Target sequence: MPRLNDDTLHIRLQRLYQAGLRPTLQRLSVLGVLETLGQDSFSVEQLFQTLRQHQQPISLTTVYRVLHDFETAGFLTRQWMDGNRASYLYHPWHMPRLILRLVCRCCGRQELVDDPELLERLRQQAAHLGMETTGATLYGQCRHCNAATKEEVLKRA

Starting binder sequence: MTFVERLAARAREIIAEEGFSVEIDEEDGMLAFTARPSDADPENGPYVRFYIDLGEDYADDSSDEDVENYNMDIRRLVLRAFARNQ

Folding the sequences together gives this model.
């Protein structure tokens, strides 16, 4: 049975507390697996199989609930993939601040907006409207996918 | 005994065997654990605090095997929190 990394337990506890999530065994187990995945995307099936391989006493229903809480807290972002079920991208804890992502609907490429003034304005507008937010996602098509679409249209013209 | 009572009793036994004490309370529908080395200052010494969500786990997993599995996870968490090998 793989061990939890002693260096990351205190970090996981702190991250959960700062997000307003009590560190339940279920949340710590899921977060521990996510930390081993790094920046790769994952499916719920992949996560659940890994948890079962570690003999974690967690149901699939609980996994979905934990993922929902983590998505709301900004720990992960739901992705869209062509012809497949949705997957998630895990965001390792670096800085607890608002994150704005640009996601290509066609190829799944993600870009992070690193503009503190814009991000603060977004936070302020959400707060003004009575919403506390941990992140935002803009969906679109990247330049590469856009060029491929235009080429297909021109061929048919 | 209820699932919660069995879990708490077993946790105290297992944690004591490892040289720790544990206080267990119920908080907002969760079971709250505070574990300390047995020789730690109860007011100023180190501790780790964690939870089990009673609503989700009780409804799905109320066997003696589930109690043991949760307690093995509790043991591992406490040992790792205080940098002791399993």
């Amino acid at each position: 049975m793989p061990r939890l990394n002693d260096d990351t337990l205190h970090i996981r506890l702190q991250r959960l507390y700062q997000a307003g999530l009590r560190p339940t065994l279920q949340r710590l187990s899921v977060l521990g697996v996510l930390e081993t995945l790094g920046q790769d995307s994952f499916s719920v099936e992949q996560l659940f199989q890994t948890l079962r391989q570690h003999q974690q006493p967690i149901s699939l229903t609980t996994v979905y609930r934990v993922l929902h809480d983590f998505e709301t807290a900004g720990f992960l972002t739901r992705q869209w993939m062509d012809g497949n079920r949705a997957s998630y991208l895990y965001h390792p804890w670096h800085m607890p601040r608002l994150i704005l992502r640009l996601v290509c609907r066609c190829c799944g490429r993600q870009e992070l907006v690193d503009d503190p003034e814009l991000l603060e304005r977004l936070r302020q507008q959400a707060a003004h409207l009575g919403m506390e937010t941990t992140g935002a996602t803009l969906y679109g098509q990247c330049r590469h996918c856009n060029a491929a679409t235009k080429e297909e249209v021109l061929k048919r013209a | 005994m209820t699932f919660v009572e069995r879990l708490a009793a077993r946790a105290r036994e297992i944690i004591a065997e490892e040289g720790f004490s544990v206080e267990i309370d119920e908080e907002d529908g969760m079971l709250a654990f505070t574990a300390r080395p047995s020789d730690a200052d109860p007011e100023n010494g180190p501790y780790v605090r964690f939870y089990i969500d009673l609503g989700e786990d009780y409804a799905d997993d109320s066997s003696d095997e589930d109690v043991e599995n949760y307690n093995m996870d509790i043991r591992r968490l406490v040992l790792r929190a205080f940098a002791r090998n399993q």

The target was a Fur family transcriptional regulator from Azovibrio restrictus, and the starting design an 86-residue minibinder. The site centered on the target's R22–P23–T24 loop and the helix beginning at L25. Binder strand 3 lay along this segment, Y51 forming main-chain hydrogen bonds with target P23 and L25, while binder E27 and D28 formed salt bridges with target R22. Further contacts reached target P57, R65 and the N-terminal region. All structures and binding outcomes described here were computed, not measured in the laboratory.

## Round 1

N85F and Q86Y were modeled together and appeared to impair binding. Neither C-terminal binder position had a stable target contact before or after, so the aromatic rings found no partner. Binder D53 gained a salt bridge with target R65, and the contacts did not explain the decline.

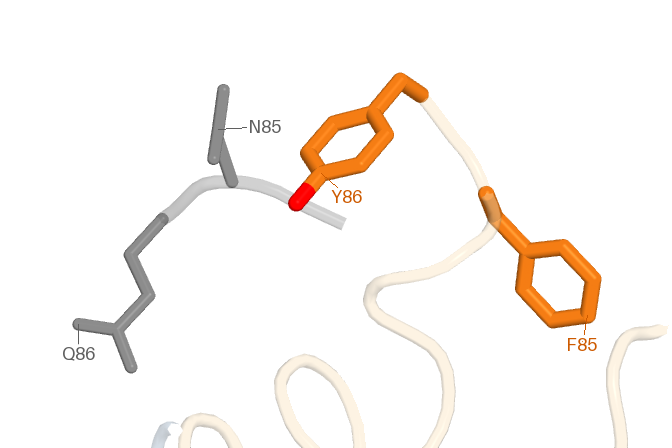
N85F and Q86Y, with old side chains gray and new ones orange; target residues, blue in other close-ups, are too distant to appear. The close-ups each come from a single predicted structure, whose polar contacts are dashed; the discussion ignores those that don't recur across predictions.

## Round 2

The combination M30T, D60T, R80W and A81S was a heavy loser for predicted binding. In binder helix 2, R80 had hydrogen-bonded to the backbone of target R3 and L4; the bulky tryptophan instead lay against target H10, L13 and Q110. The binder shifted, losing its D28 salt bridge to target R22 and its F50 contact with target L25.

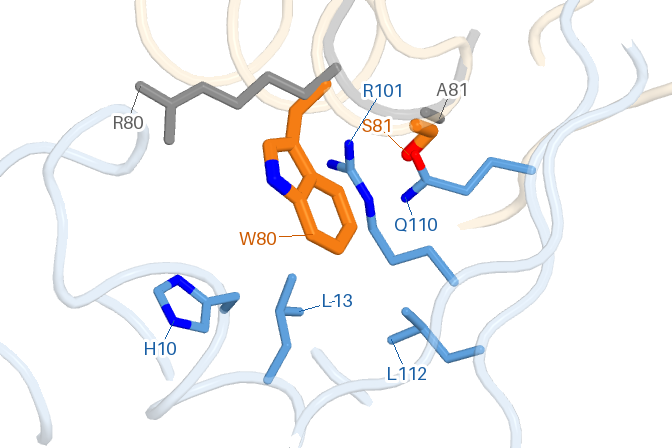
R80W and A81S with target H10, L13 and Q110.

## Round 3

F50E, D60H, I74V and R76S in the binder greatly weakened predicted binding. No reliable complex emerged. On binder strand 3, F50 had rested against target L25, and placing a carboxylate beside that leucine was a plausible, though not isolated, cause.

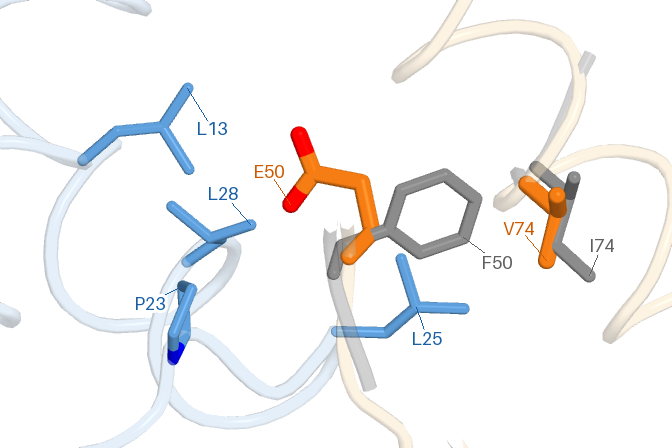
F50E and I74V overlaid on the earlier pose, near target L13, P23, L25 and L28.

## Round 4

Per the model, V4L, F50Y, A59G and D73A probably lowered affinity. Binder Y50 met target L28 rather than L25, while A73 settled against target L25. Binder A81 lost its backbone hydrogen bond to target H10. The added hydroxyl may have suited these nonpolar surroundings poorly.

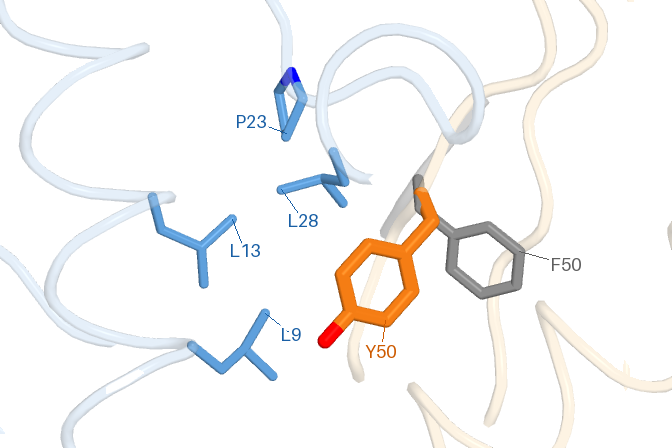
F50Y among target L9, L13, P23 and L28.

## Round 5

R49G, I52A, E56K and L77F amounted to a large predicted setback. The binder could not be placed with confidence. I52A shortened a side chain that had touched target L25, and E56K put a positive charge where glutamate had paired with target R65. Either could have contributed.

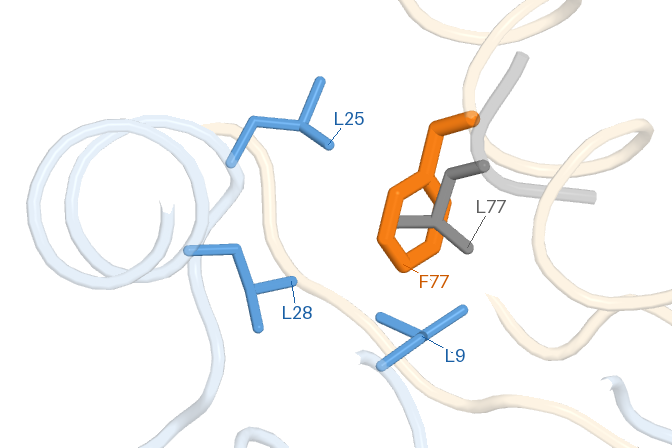
L77F near target L9, L25 and L28.

## Round 6

The binder carrying I52Q and N69K was predicted to fall far short of the running best. Binder position 69 made no lasting target contact in either form, whereas Q52 only grazed the target L25 that isoleucine had nestled against. This suggested a need for nonpolar bulk at position 52.

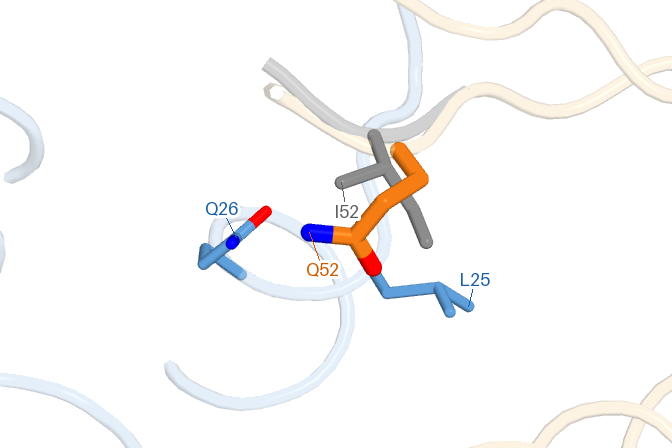
I52Q beside target L25 and Q26.

## Round 7

When modeled, R49F, E56Y, D61E and Q86M appeared to impair binding severely. Binder Y56 lay against target R65 but could not reproduce the glutamate's salt bridge. Binder F50 also lost target L25, and A81 its hydrogen bond to target H10, so the damage extended beyond the substituted positions.

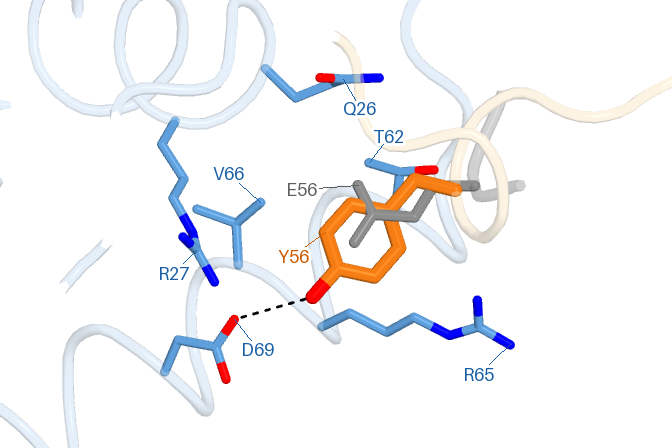
E56Y with target Q26, T62 and R65.

## Round 8

The set E27Q, F50A, Y51M and D53A lost badly in predicted binding. The model gave no dependable arrangement. The substitutions removed a charge facing target R22 and both strand 3 rings, which had covered target R22 through L25; their separate costs were unresolved.

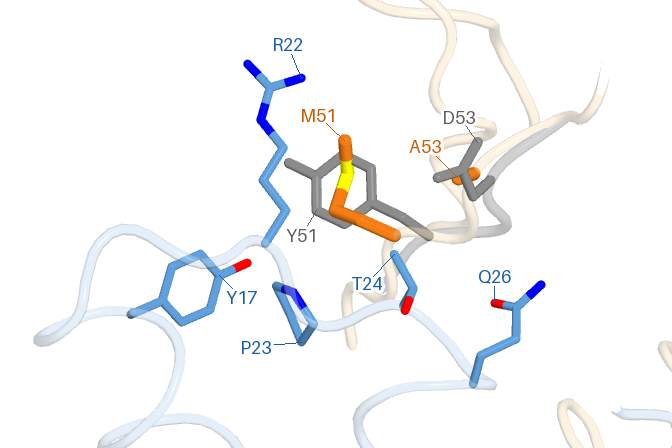
Y51M and D53A overlaid on the earlier pose, near target R22, P23, T24 and Q26.

## Round 9

Y70L and R80A in the binder strengthened predicted binding. Both helix 2 residues gave up hydrogen bonds to the target backbone, Y70 at target P57 and R80 at target R3 and L4. L70 only brushed target L25, and A80 stayed against target D6. Meanwhile, binder Y58 reached target P57 and binder L77 met target L9. Smaller side chains may have let the binder seat better, though neither substitution was tested alone. This design became the running best.

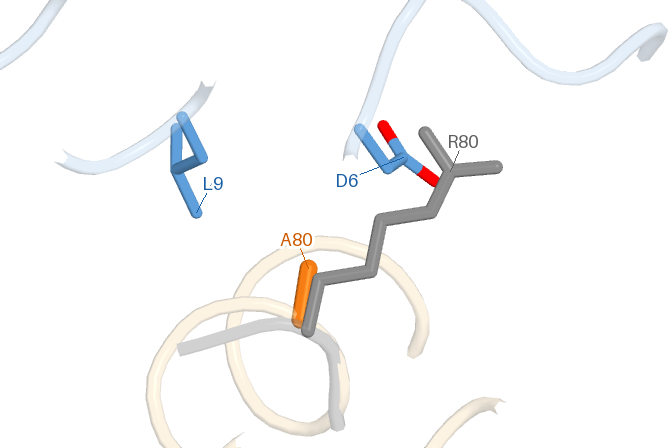
R80A near target D6 and L9.

## Round 10

According to the model, Y51A and L77W probably lowered affinity sharply. Binder W77 still touched target L9, but A51 lost the tyrosine's contacts along target R22–T24 and its main-chain hydrogen bonds. The binder moved, and both salt bridges to target R22 disappeared. Since alanine retains the same backbone groups, the ring may have helped hold the strand in place.

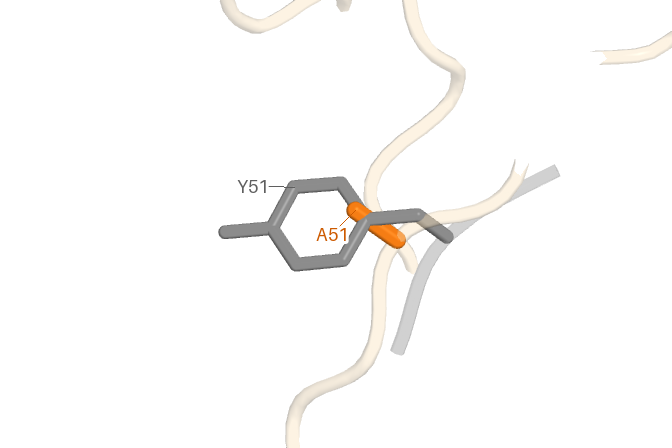
Y51A, with no target residue close enough to be drawn.

## Round 11

F50Y with Y51E was a major predicted setback. No trustworthy complex was obtained. Although glutamate might seem to complement target R22, it could not replace a ring lying across target P23 and T24. F50Y had also accompanied a decline in round 4 and may have contributed.

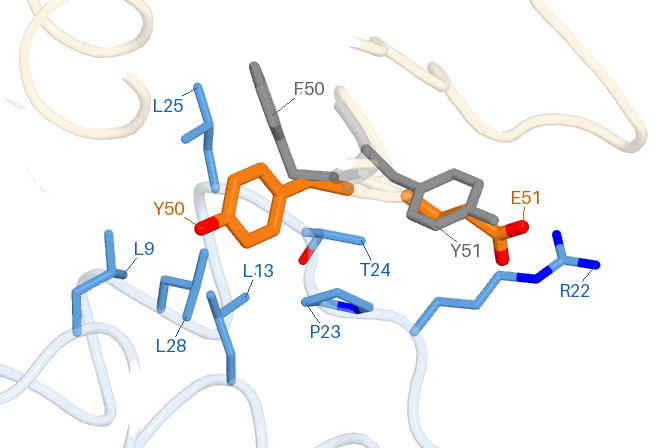
F50Y and Y51E overlaid on the earlier pose, near target R22, P23, T24 and L25.

## Round 12

With E27K, F50M, L70M and N85D, the binder greatly underperformed the running best in predicted binding. Charge reversal at binder position 27 removed a salt bridge to target R22, and M50 left target L25 for a glancing contact with target P23. Binder M70 did reach target L25, evidently without compensating.

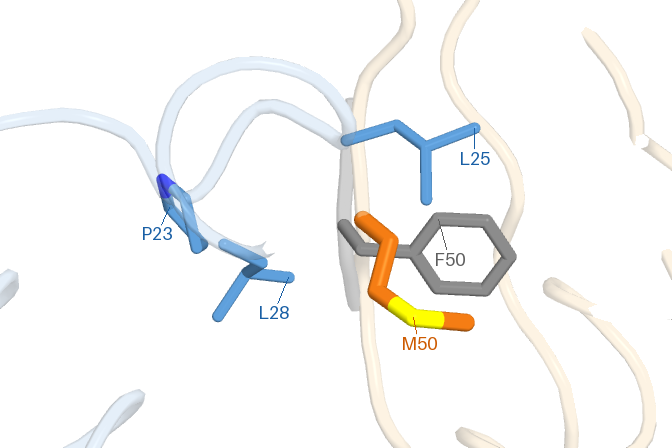
F50M near target P23, L25 and L28.

## Round 13

I52T and R76P appeared, in the model, to impair binding markedly. Binder T52 kept contact with target L25, but P76 lost the arginine's hydrogen bond to the backbone of target M1, and proline may have distorted helix 2. The binder shifted, breaking hydrogen bonds from its D57 to target S59 and T62.

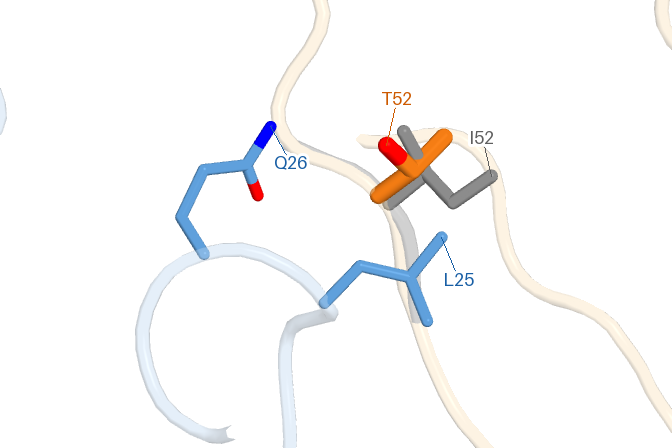
I52T beside target L25 and Q26.

## Round 14

Together, E27D, E56A, D57G and A80P were a heavy loser for predicted binding. Binder loop residues E56 and D57 had hydrogen-bonded to target S59, T61 and T62; without the carboxylates, only a backbone bond to target T62 was left. Binder D27 retained its salt bridge to target R22, but D28 lost its own as the binder moved. A proline in helix 2 may have added strain.

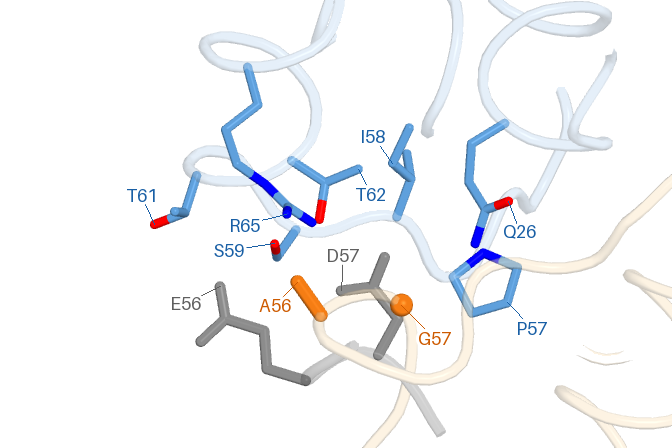
E56A and D57G near target S59, T61, T62 and R65.

## Round 15

E27M and D53T in the binder weakened predicted binding. Binder T53 preserved the backbone hydrogen bond to target Q26, but the salt bridges from position 53 to target R65 and from position 27 to target R22 were gone. New contacts elsewhere apparently did not offset the lost charge pairing.

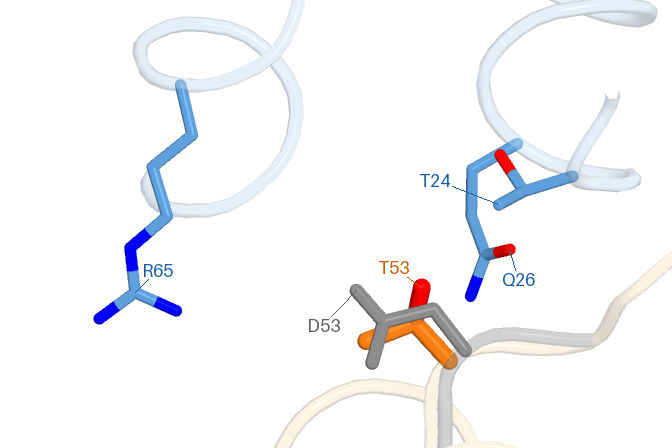
D53T with target T24, Q26 and R65.

## Round 16

Per the model, E43Q, Y47F, Y58F and R76K probably left affinity about the same. Binder F47 traded hydrogen bonds to the backbone of target C107 and G108 for contacts including target V103 and Y139. Binder K76 lost target M1, F58 loosened from target P57, and F50 lost target L25. Gains and losses may have balanced, and the running best was retained.

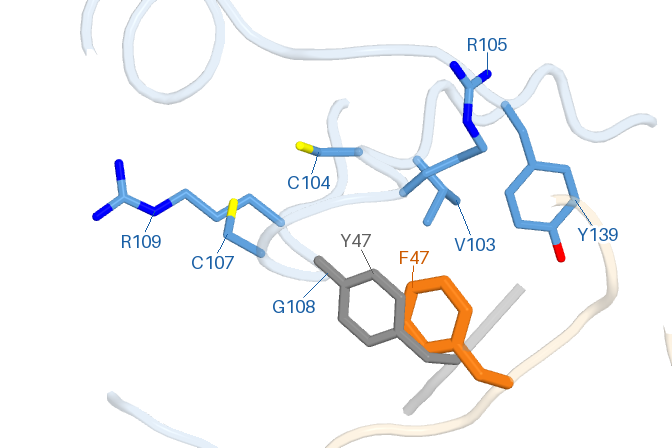
Y47F near target V103, R105, C107, G108 and Y139.

## Round 17

Y58F, A59G, D73Q and N85H yielded a predicted improvement. In binder helix 2, Q73 kept the aspartate's contact with target M1 and added a hydrogen bond to target Q56, plausibly through its longer reach and amide group. Binder F58 stayed against target P57, now joined by L70, while G59 and H85 had no persistent target partner. No substitution could be credited alone, and all four were carried forward.

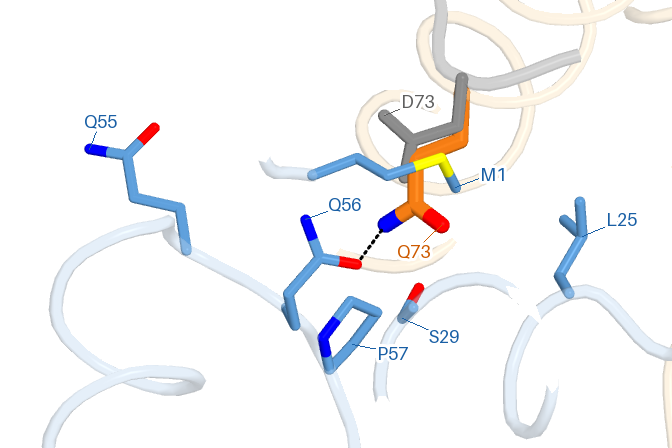
D73Q near target M1, L25, Q56 and P57.

## Final design

The round 17 design was the best overall, combining Y58F, A59G, Y70L, D73Q, R80A and N85H. It was predicted to bind better than the starting design, with a confidently modeled interface.

Final binder sequence: MTFVERLAARAREIIAEEGFSVEIDEEDGMLAFTARPSDADPENGPYVRFYIDLGEDFGDDSSDEDVENLNMQIRRLVLAAFARHQ

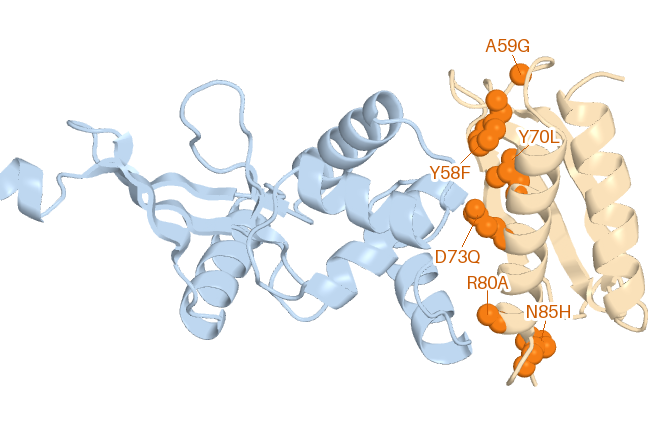
The final complex, with the target pale blue, the binder pale orange and side chains differing from the start as orange spheres.

The predictions favored a binder strand paired with the backbone of target P23–Q26, carrying tyrosine at position 51 over target R22–T24, with F50 and I52 against target L25. Around this core they favored acidic binder residues: E27 and D28 for target R22, D53 for target R65, E56 beside target T61, and D57 for target S59 and T62. Nonpolar F58 and L70 suited target P57, and L77 suited target L9. The preferred helix 2 also had an amide at position 73, reaching target Q56, and a small residue at 80.

Because substitutions came in groups, these preferences remain inferences. The predictions argued against shrinking binder residues 50–52 or making them more polar, removing or reversing the acidic charges, placing proline in helix 2, and adding aromatic residues at the C terminus.